Recognizing a mixed polar and nonpolar surface on profilin

A surface that mixes greasy side chains with exposed polar groups asks two things of a partner: cover the former, and replace the hydrogen bonds to water that the latter lose on burial. The site studied here, on the actin-binding protein profilin from the fungal family Lichtheimiaceae, posed this problem to an 84-residue helical minibinder across a helix, neighboring loops and strands.

Target sequence: MSWQQYVDENLIGTGNVSQAGIFGLKDGSPWATSPSFEVKSSDIKKIIAGFHDQGISLHMSGIHVAGVMYSVIKADNLSIYGKKGTSGVCIAKTEQCLVIGVYKEGIEIGNCAKTVEQMADFLRQKNY

Starting binder sequence: MSIIDRVKSFLLYIFPLRGNISKRDFRRMRQLMNDIREEYGDDFDEYFAEDEEVKNFTENASYETVMAVLGNLYQFLKEVEKRQ

Here is the predicted structure of the unmutated complex.
């Protein structure tokens, strides 16, 4: 199964995630993204840094994903969640990558978070 | 000290407290928000028109809410500084 199939089927295809992508931790490059979900590598690198400072840098800068700025609502070593109005972002970190899911109005943050976290758990079990 | 520097300093002060935010700290937060609102007036009201956490901020806020509000205030101040 390709990285694009994980995004298309296991993230977007669930109906719990409006936009999604998987990004490498080494350089922030996209491994796969849903259509029109373009996230700058510089923004990915800032998210990665936020996992290493308990979220303080992201509290100060905001979480910037695909041209939208989200306010941090939770940050720990493995997960960073952000919100903007009725939309938000769920980010999970594995050993090699980030799994990012965006939900919009009509999707519950809990369903988006579960979908993103389950993909990250699967990838961790595959040593990613 | 500028208002944006005060917000940054206060955010850095609150961050390590991790939920041990005192009544005095909440009072400092409210004063800071009042100072920002007084300084920026209509720009503040327009920017936060749809932000219920900023508009409805209370001294019962969780640590996470306080941090989110401080981050939002800092972003607002950075935005208005760019106009200068």
């Amino acid at each position: 199964m390709s990285w694009q199939q994980y995004v298309d089927e296991n993230l977007i295809g669930t109906g719990n995630v409006s936009q999604a992508g998987i990004f490498g931790l080494k350089d922030g490059s996209p491994w796969a993204t849903s259509p029109s979900f373009e996230v700058k590598s510089s923004d990915i690198k800032k998210i990665i840094a936020g996992f290493h400072d308990q979220g303080i840098s992201l509290h100060m800068s905001g979480i910037h994903v695909a041209g939208v700025m989200y306010s941090v609502i939770k940050a720990d070593n493995l997960s960073i969640y952000g919100k903007k109005g009725t939309s938000g972002v769920c980010i999970a970190k594995t050993e090699q990558c980030l799994v990012i899911g965006v939900y919009k109005e009509g999707i519950e943050i809990g369903n988006c978070a579960k979908t993103v976290e389950q993909m990250a758990d699967f990838l961790r079990q595959k040593n990613y | 000290m500028s208002i944006i520097d005060r917000v940054k300093s206060f955010l850095l002060y609150i961050f390590p407290l991790r939920g041990n935010i005192s009544k005095r700290d909440f009072r400092r937060m409210r004063q800071l928000m009042n100072d920002i609102r007084e300084e920026y007036g209509d720009d503040f009201d327009e920017y936060f028109a749809e932000d219920e956490e900023v508009k409805n901020f209370t001294e019962n806020a969780s640590y996470e809410t306080v941090m989110a509000v401080l981050g939002n205030l800092y972003q607002f101040l950075k935005e208005v500084e760019k106009r200068q």

All structures and binding outcomes here came from computation, and none from experiment. In the starting model, the binder's helix 1 lay against the target's Gln54, Ile56 and Met60, while helix 5 met His59, Met60, Ser61 and Ser71. Each variant was built on the best design so far, the incumbent, and compared with it. Mutations always refer to the binder.

The first variant carried Met67His in helix 5, where the methionine had rested against the target's His59. Set against the incumbent, it was predicted to underperform. No reliable bound arrangement emerged, perhaps because a rigid, polar ring could not mold itself to His59 as the flexible thioether had.

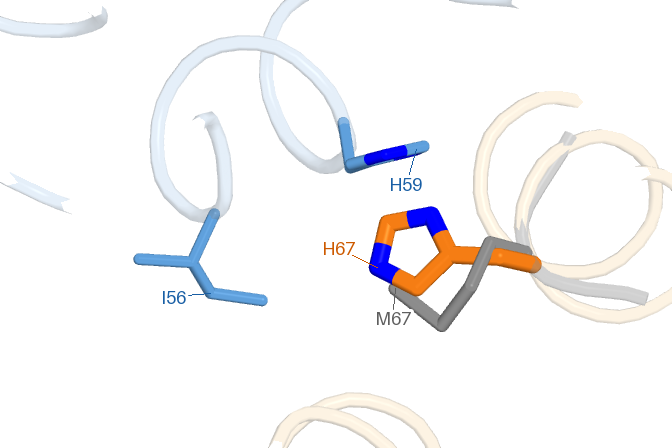
Met67His, laid onto the earlier design's pose near the target's Ile56 and His59, with the old side chain gray, the new one orange and target residues blue. The close-ups each come from a single predicted structure, whose polar contacts are dashed; the discussion ignores those that don't recur across predictions.

Phe15Leu in helix 1 was paired with Tyr74His in helix 5. The phenylalanine had lain against the target's Gln54 and Ile56, and the tyrosine against Met60. Our calculations indicated that the pair disfavored complex formation. The placement of the binder became uncertain. Both mutations shrank side chains covering nonpolar surface, but their effects could not be separated.

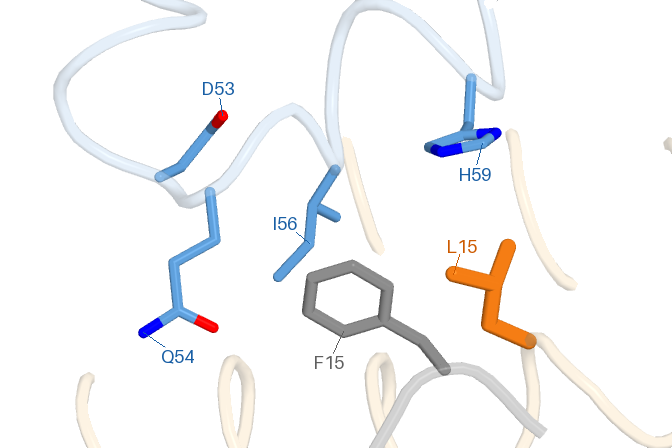
Phe15Leu beside the target's Asp53, Gln54, Ile56 and His59.

Lys8Leu replaced a helix 1 lysine that had leaned on the target's Met60. The binder bearing it was predicted to hold the target less well than the incumbent, and it had no dependable pose. Leucine ordinarily suits methionine, but lysine's longer chain may have offered a nonpolar flank while leaving its charge in water.

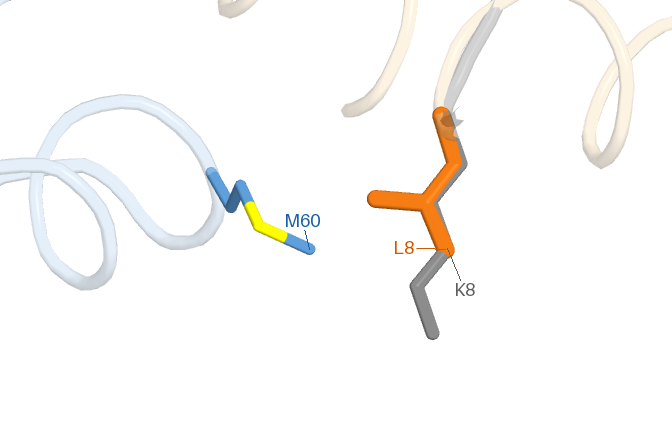
Lys8Leu, laid onto the earlier design's pose, beside the target's Met60.

Gln75Pro altered a helix 5 residue that had hydrogen-bonded to the backbone of the target's Met60 and Ser61 and pressed against Ser61. In the predicted standings, this variant fell behind the incumbent. It could not be placed with confidence. Proline cannot donate those bonds and tends to distort helices, either of which could account for the loss.

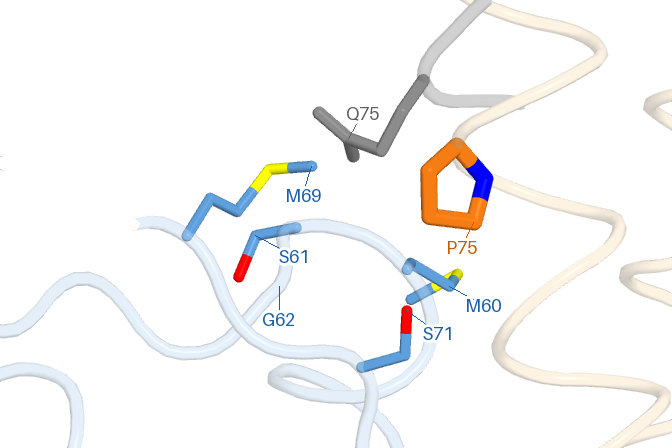
Gln75Pro near the target's Met60, Ser61, Gly62, Met69 and Ser71.

Arg18Glu reversed the charge of a loop residue that had hydrogen-bonded to the target's Gln54. The calculations indicated that it hindered association. No trustworthy complex was obtained, plausibly because a long hydrogen-bond donor had become a shorter acceptor.

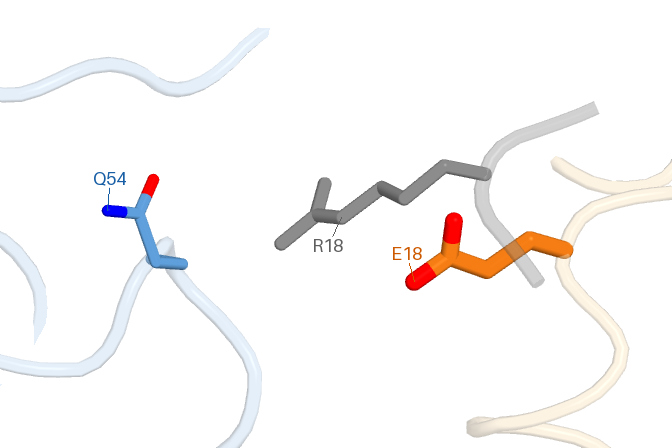
Arg18Glu beside the target's Gln54.

Phe15Tyr added a hydroxyl to the ring lying against the target's Gln54 and Ile56. This binder was expected to adhere more weakly than the incumbent. Its position on the target was unresolved, although the result suggested little room for a longer ring or no partner for its polar tip.

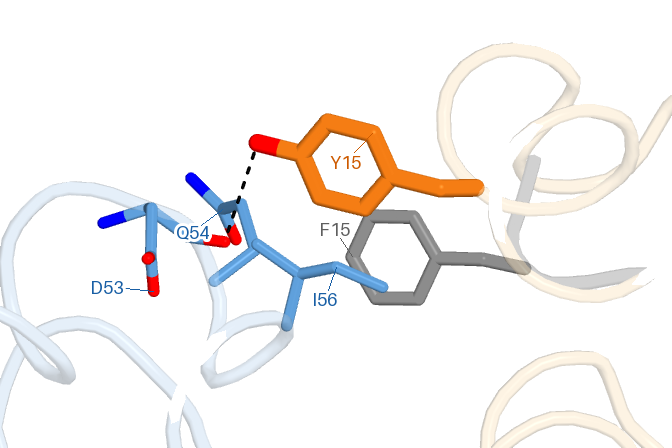
Phe15Tyr near the target's Asp53, Gln54 and Ile56.

Met67Phe and Gly71Leu enlarged two helix 5 residues facing the target's His59, which the methionine had packed against and the glycine had only grazed. The variant was computed to underperform the incumbent, and no convincing pose appeared. Crowding around His59 was a possible cause, though neither mutation was tested alone. The starting design remained the incumbent.

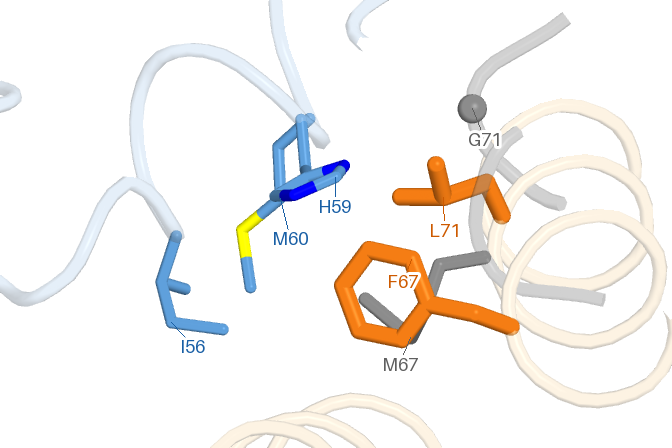
Met67Phe and Gly71Leu near the target's Ile56, His59 and Met60.

Ala68Leu lengthened a helix 5 side chain that had just brushed the target's His59 and Val72. Our calculations indicated that it favored complex formation. The leucine settled against the target's Ser71, and elsewhere the binder's Glu53 gained a salt bridge to the target's Lys83. The larger side chain probably filled unused space over the strand and may have adjusted how the binder sat. This variant became the incumbent.

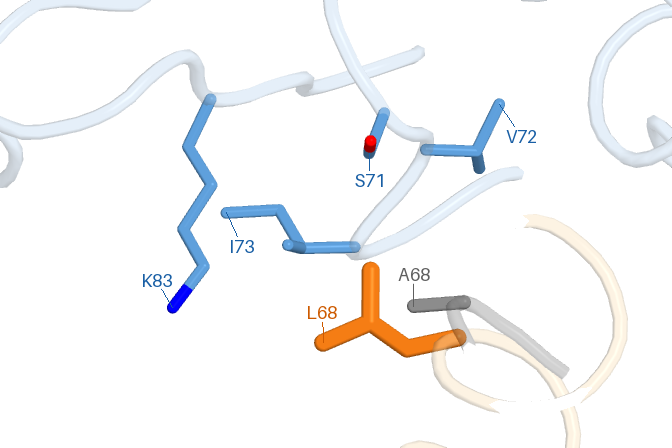
Ala68Leu beside the target's Ser71, Val72, Ile73 and Lys83.

Arg18Asp put a short acid in place of the loop arginine bonded to the target's Gln54. The binder bearing it was predicted to stick far less well than the incumbent. As with glutamate, no credible pose was found, consistent with a need for reach and donor groups here.

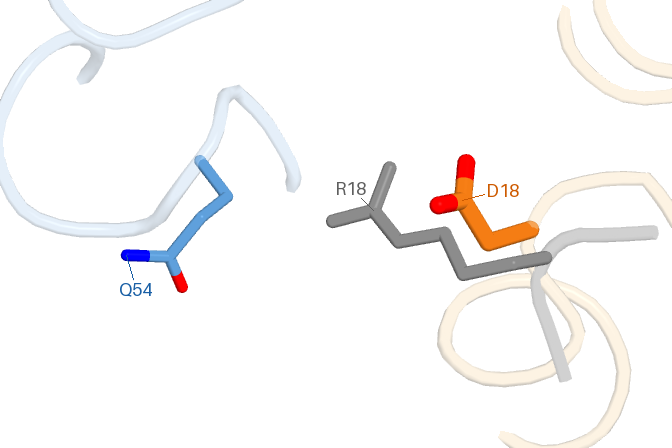
Arg18Asp beside the target's Gln54.

Phe15Val was combined with Gln75His. The phenylalanine had covered the target's Gln54 and Ile56, while the glutamine now bonded to the backbone of Met60 and touched Met69. The predicted standing was far below the incumbent's, and the binding geometry was left in doubt. Valine may have covered too little, or histidine may have missed the backbone, but the pairing concealed which mattered.

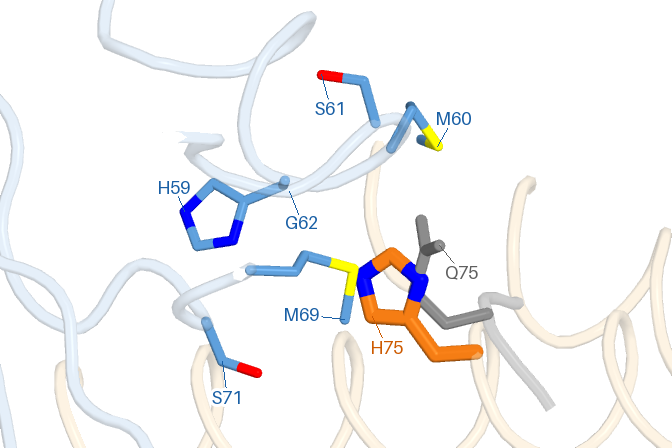
Gln75His near the target's His59, Met60, Ser61, Met69 and Ser71.

Arg18Ser exchanged the arginine that bonded to the target's Gln54 for a small, neutral residue. The calculations indicated that this disfavored binding. Serine kept no lasting contact with the target. Since it introduced no negative charge, the setbacks at this position probably reflected, at least partly, the loss of arginine itself.

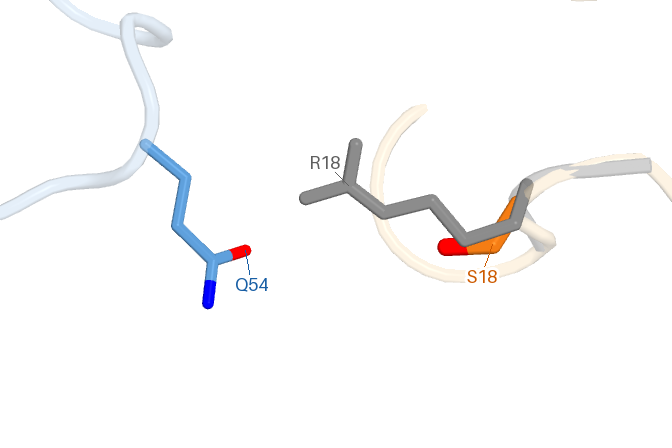
Arg18Ser beside the target's Gln54.

Phe15His placed a smaller, polar ring where phenylalanine had met the target's Gln54 and Ile56. The resulting binder was predicted to hold the target better than the incumbent. Histidine preserved both contacts and added a hydrogen bond to the backbone of Gln54. It apparently combined a flat packing face with a well-placed polar atom, which leucine and valine lack and tyrosine carries farther out. The mutation joined Ala68Leu in the new incumbent.

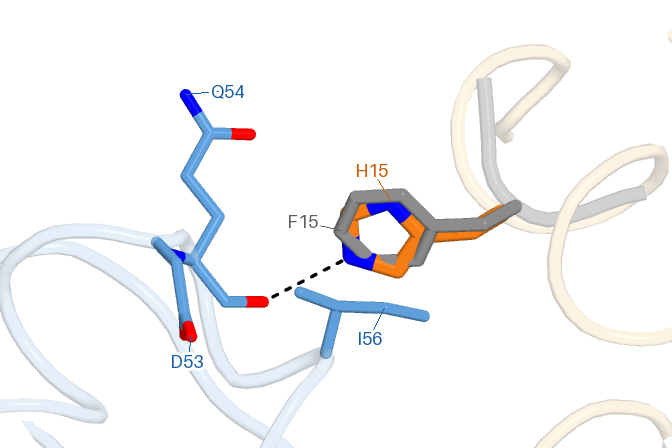
Phe15His near the target's Asp53, Gln54 and Ile56.

Leu11Val and Leu68Thr shortened two leucines. In the incumbent, the first, in helix 1, had contacted the target's Ile56, His59 and Met60, and the second Ser71 and Ile73. This variant was computed to underperform by a wide margin, with no well-defined complex. Both replacements branch close to the backbone, which reduces reach and suits helices poorly, so either could have been responsible.

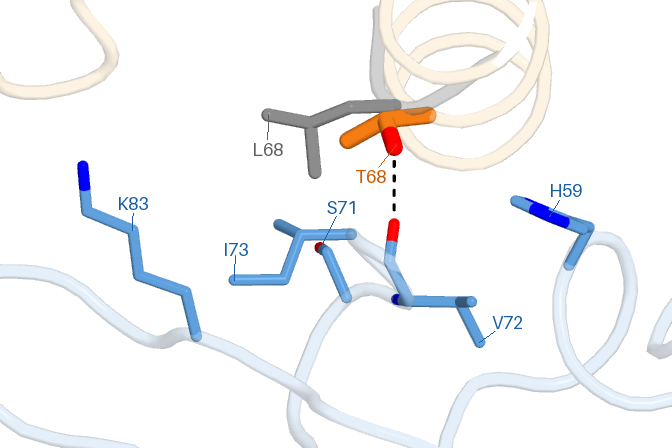
Leu68Thr near the target's His59, Ser71, Val72, Ile73 and Lys83.

Met67Gln substituted an amide of similar length for the thioether resting on the target's His59. Our calculations indicated that it strongly disfavored complex formation. The model offered no secure placement. Together with the histidine result, this suggested that methionine's nonpolar character mattered, and that length and flexibility were not enough.

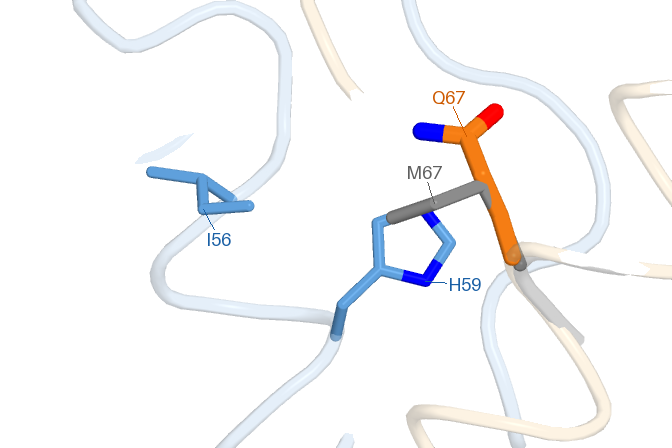
Met67Gln beside the target's Ile56 and His59.

Arg28Lys was introduced with Gln75Arg. The helix 2 arginine had made no persistent target contact, whereas the glutamine had bonded to the backbone of the target's Met60 and touched Met69. The binder bearing both was predicted to bind better than the incumbent. Lys28 stayed out of contact, but Arg75 hydrogen-bonded to Ser71 and the backbone of His59 while lying along Met60, Ser61, Gly62 and Met69. Its long chain and multiple donors made it the likelier source of the gain, although it was not tested alone. Both mutations were carried forward.

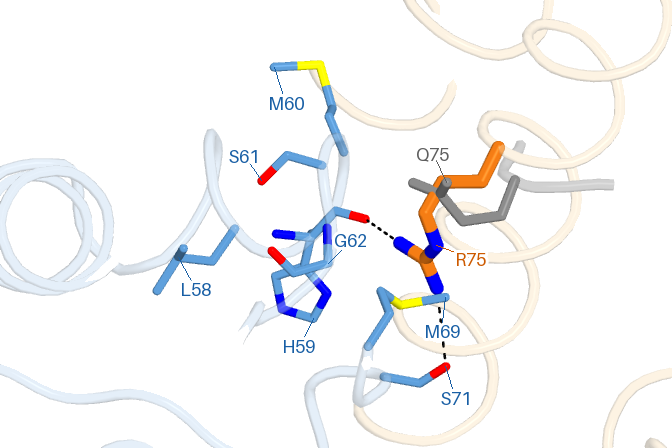
Gln75Arg among the target's Leu58, His59, Met60, Ser61, Gly62, Met69 and Ser71.

Glu64Asp trimmed a helix 5 acid that had skimmed the target's Ile73. Its predicted standing roughly matched that of the incumbent, which was retained. Aspartate made the same marginal contact, suggesting that side-chain length counted for little at this edge.

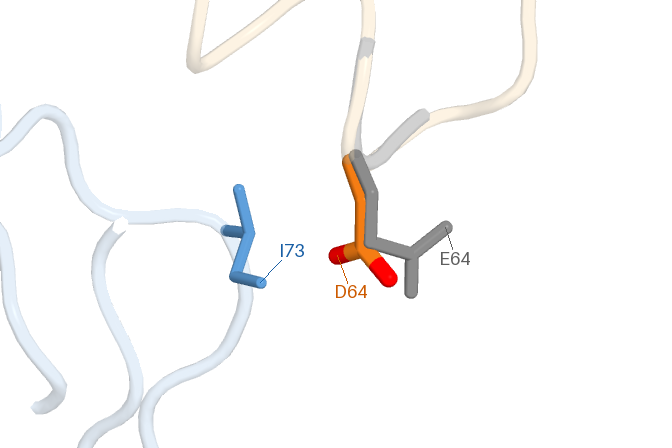
Glu64Asp beside the target's Ile73.

Asp25Asn and Glu53Asp came together. The helix 2 aspartate had no stable contact with the target, and the helix 4 glutamate had formed the salt bridge to the target's Lys83. The calculations indicated that the pair promoted association. Asn25 remained uninvolved, the binder's Asp53 kept the bridge, and its Arg18 gained hydrogen bonds to the backbone of the target's Gln54 and Ala75. A shorter bridge or the removal of a negative charge may have shifted the fit, but the contacts did not establish how. This variant became the incumbent.

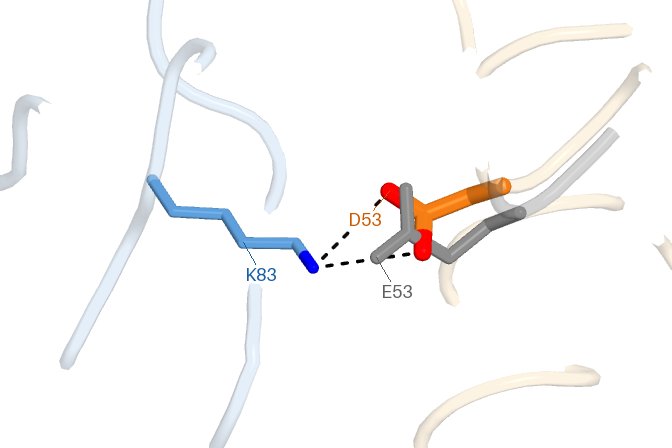
The binder's Glu53Asp beside the target's Lys83.

Tyr47Phe was paired with Glu64Asp. The helix 3 tyrosine had no regular contact with the target, and the glutamate had only skimmed Ile73. This binder was expected to stick about as well as the incumbent. Phe47 stayed off the interface, Asp64 brushed the target's Ile73 and Lys74, and the binder's Leu68 picked up contact with Ile73. These peripheral changes seemingly added little, and neither mutation was kept.

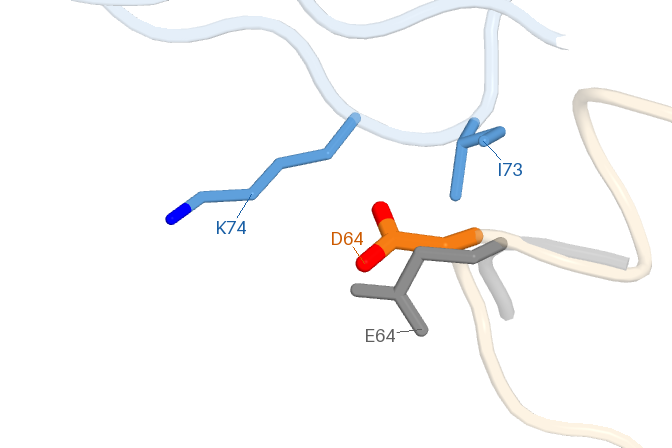
Glu64Asp near the target's Ile73 and Lys74.

The best design overall therefore carried Phe15His, Asp25Asn, Arg28Lys, Glu53Asp, Ala68Leu and Gln75Arg. It was predicted to bind far better than the starting design, and its interface was modelled with confidence.

Final binder sequence: MSIIDRVKSFLLYIHPLRGNISKRNFRKMRQLMNDIREEYGDDFDEYFAEDEDVKNFTENASYETVMLVLGNLYRFLKEVEKRQ

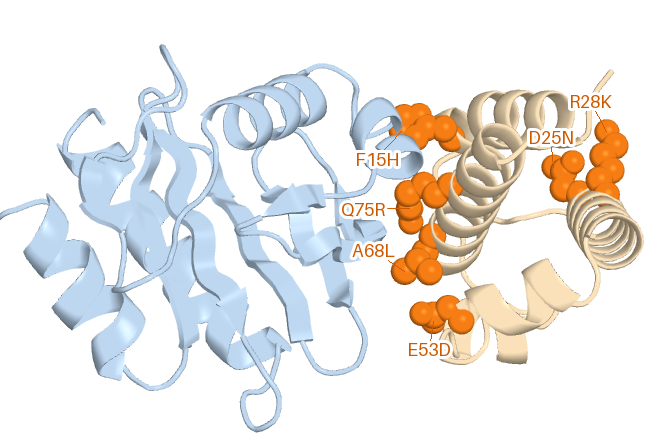
The whole final complex, with the target pale blue, the binder pale orange and side chains that differ from the start shown as orange spheres.

Taken together, the predictions favored nonpolar cover for the target's Ile56 and Met60, supplied by the binder's Leu11 and Leu12 and, over Met60, by Tyr74 and the chain of Lys8. They favored methionine at binder position 67 against the target's His59, and leucine at 68 against the strand bearing Ser71, to which the binder's Asn72 also bonded. The target's exposed backbone was best served by hydrogen-bonding groups of suitable reach: a compact histidine at binder position 15 for Gln54, arginine at 18 for Gln54 and Ala75, and probably arginine at 75 for His59. An acid at binder position 53 complemented the target's Lys83.

The predictions argued against acidic or short residues at binder position 18, polar replacements at 67, tyrosine at 15, leucine at 8 and proline at 75. On the weaker evidence of paired mutations, they also discouraged shortening the interface leucines or adding bulk around the target's His59. What they favored was close nonpolar packing, bordered by polar groups that could reach the target's backbone.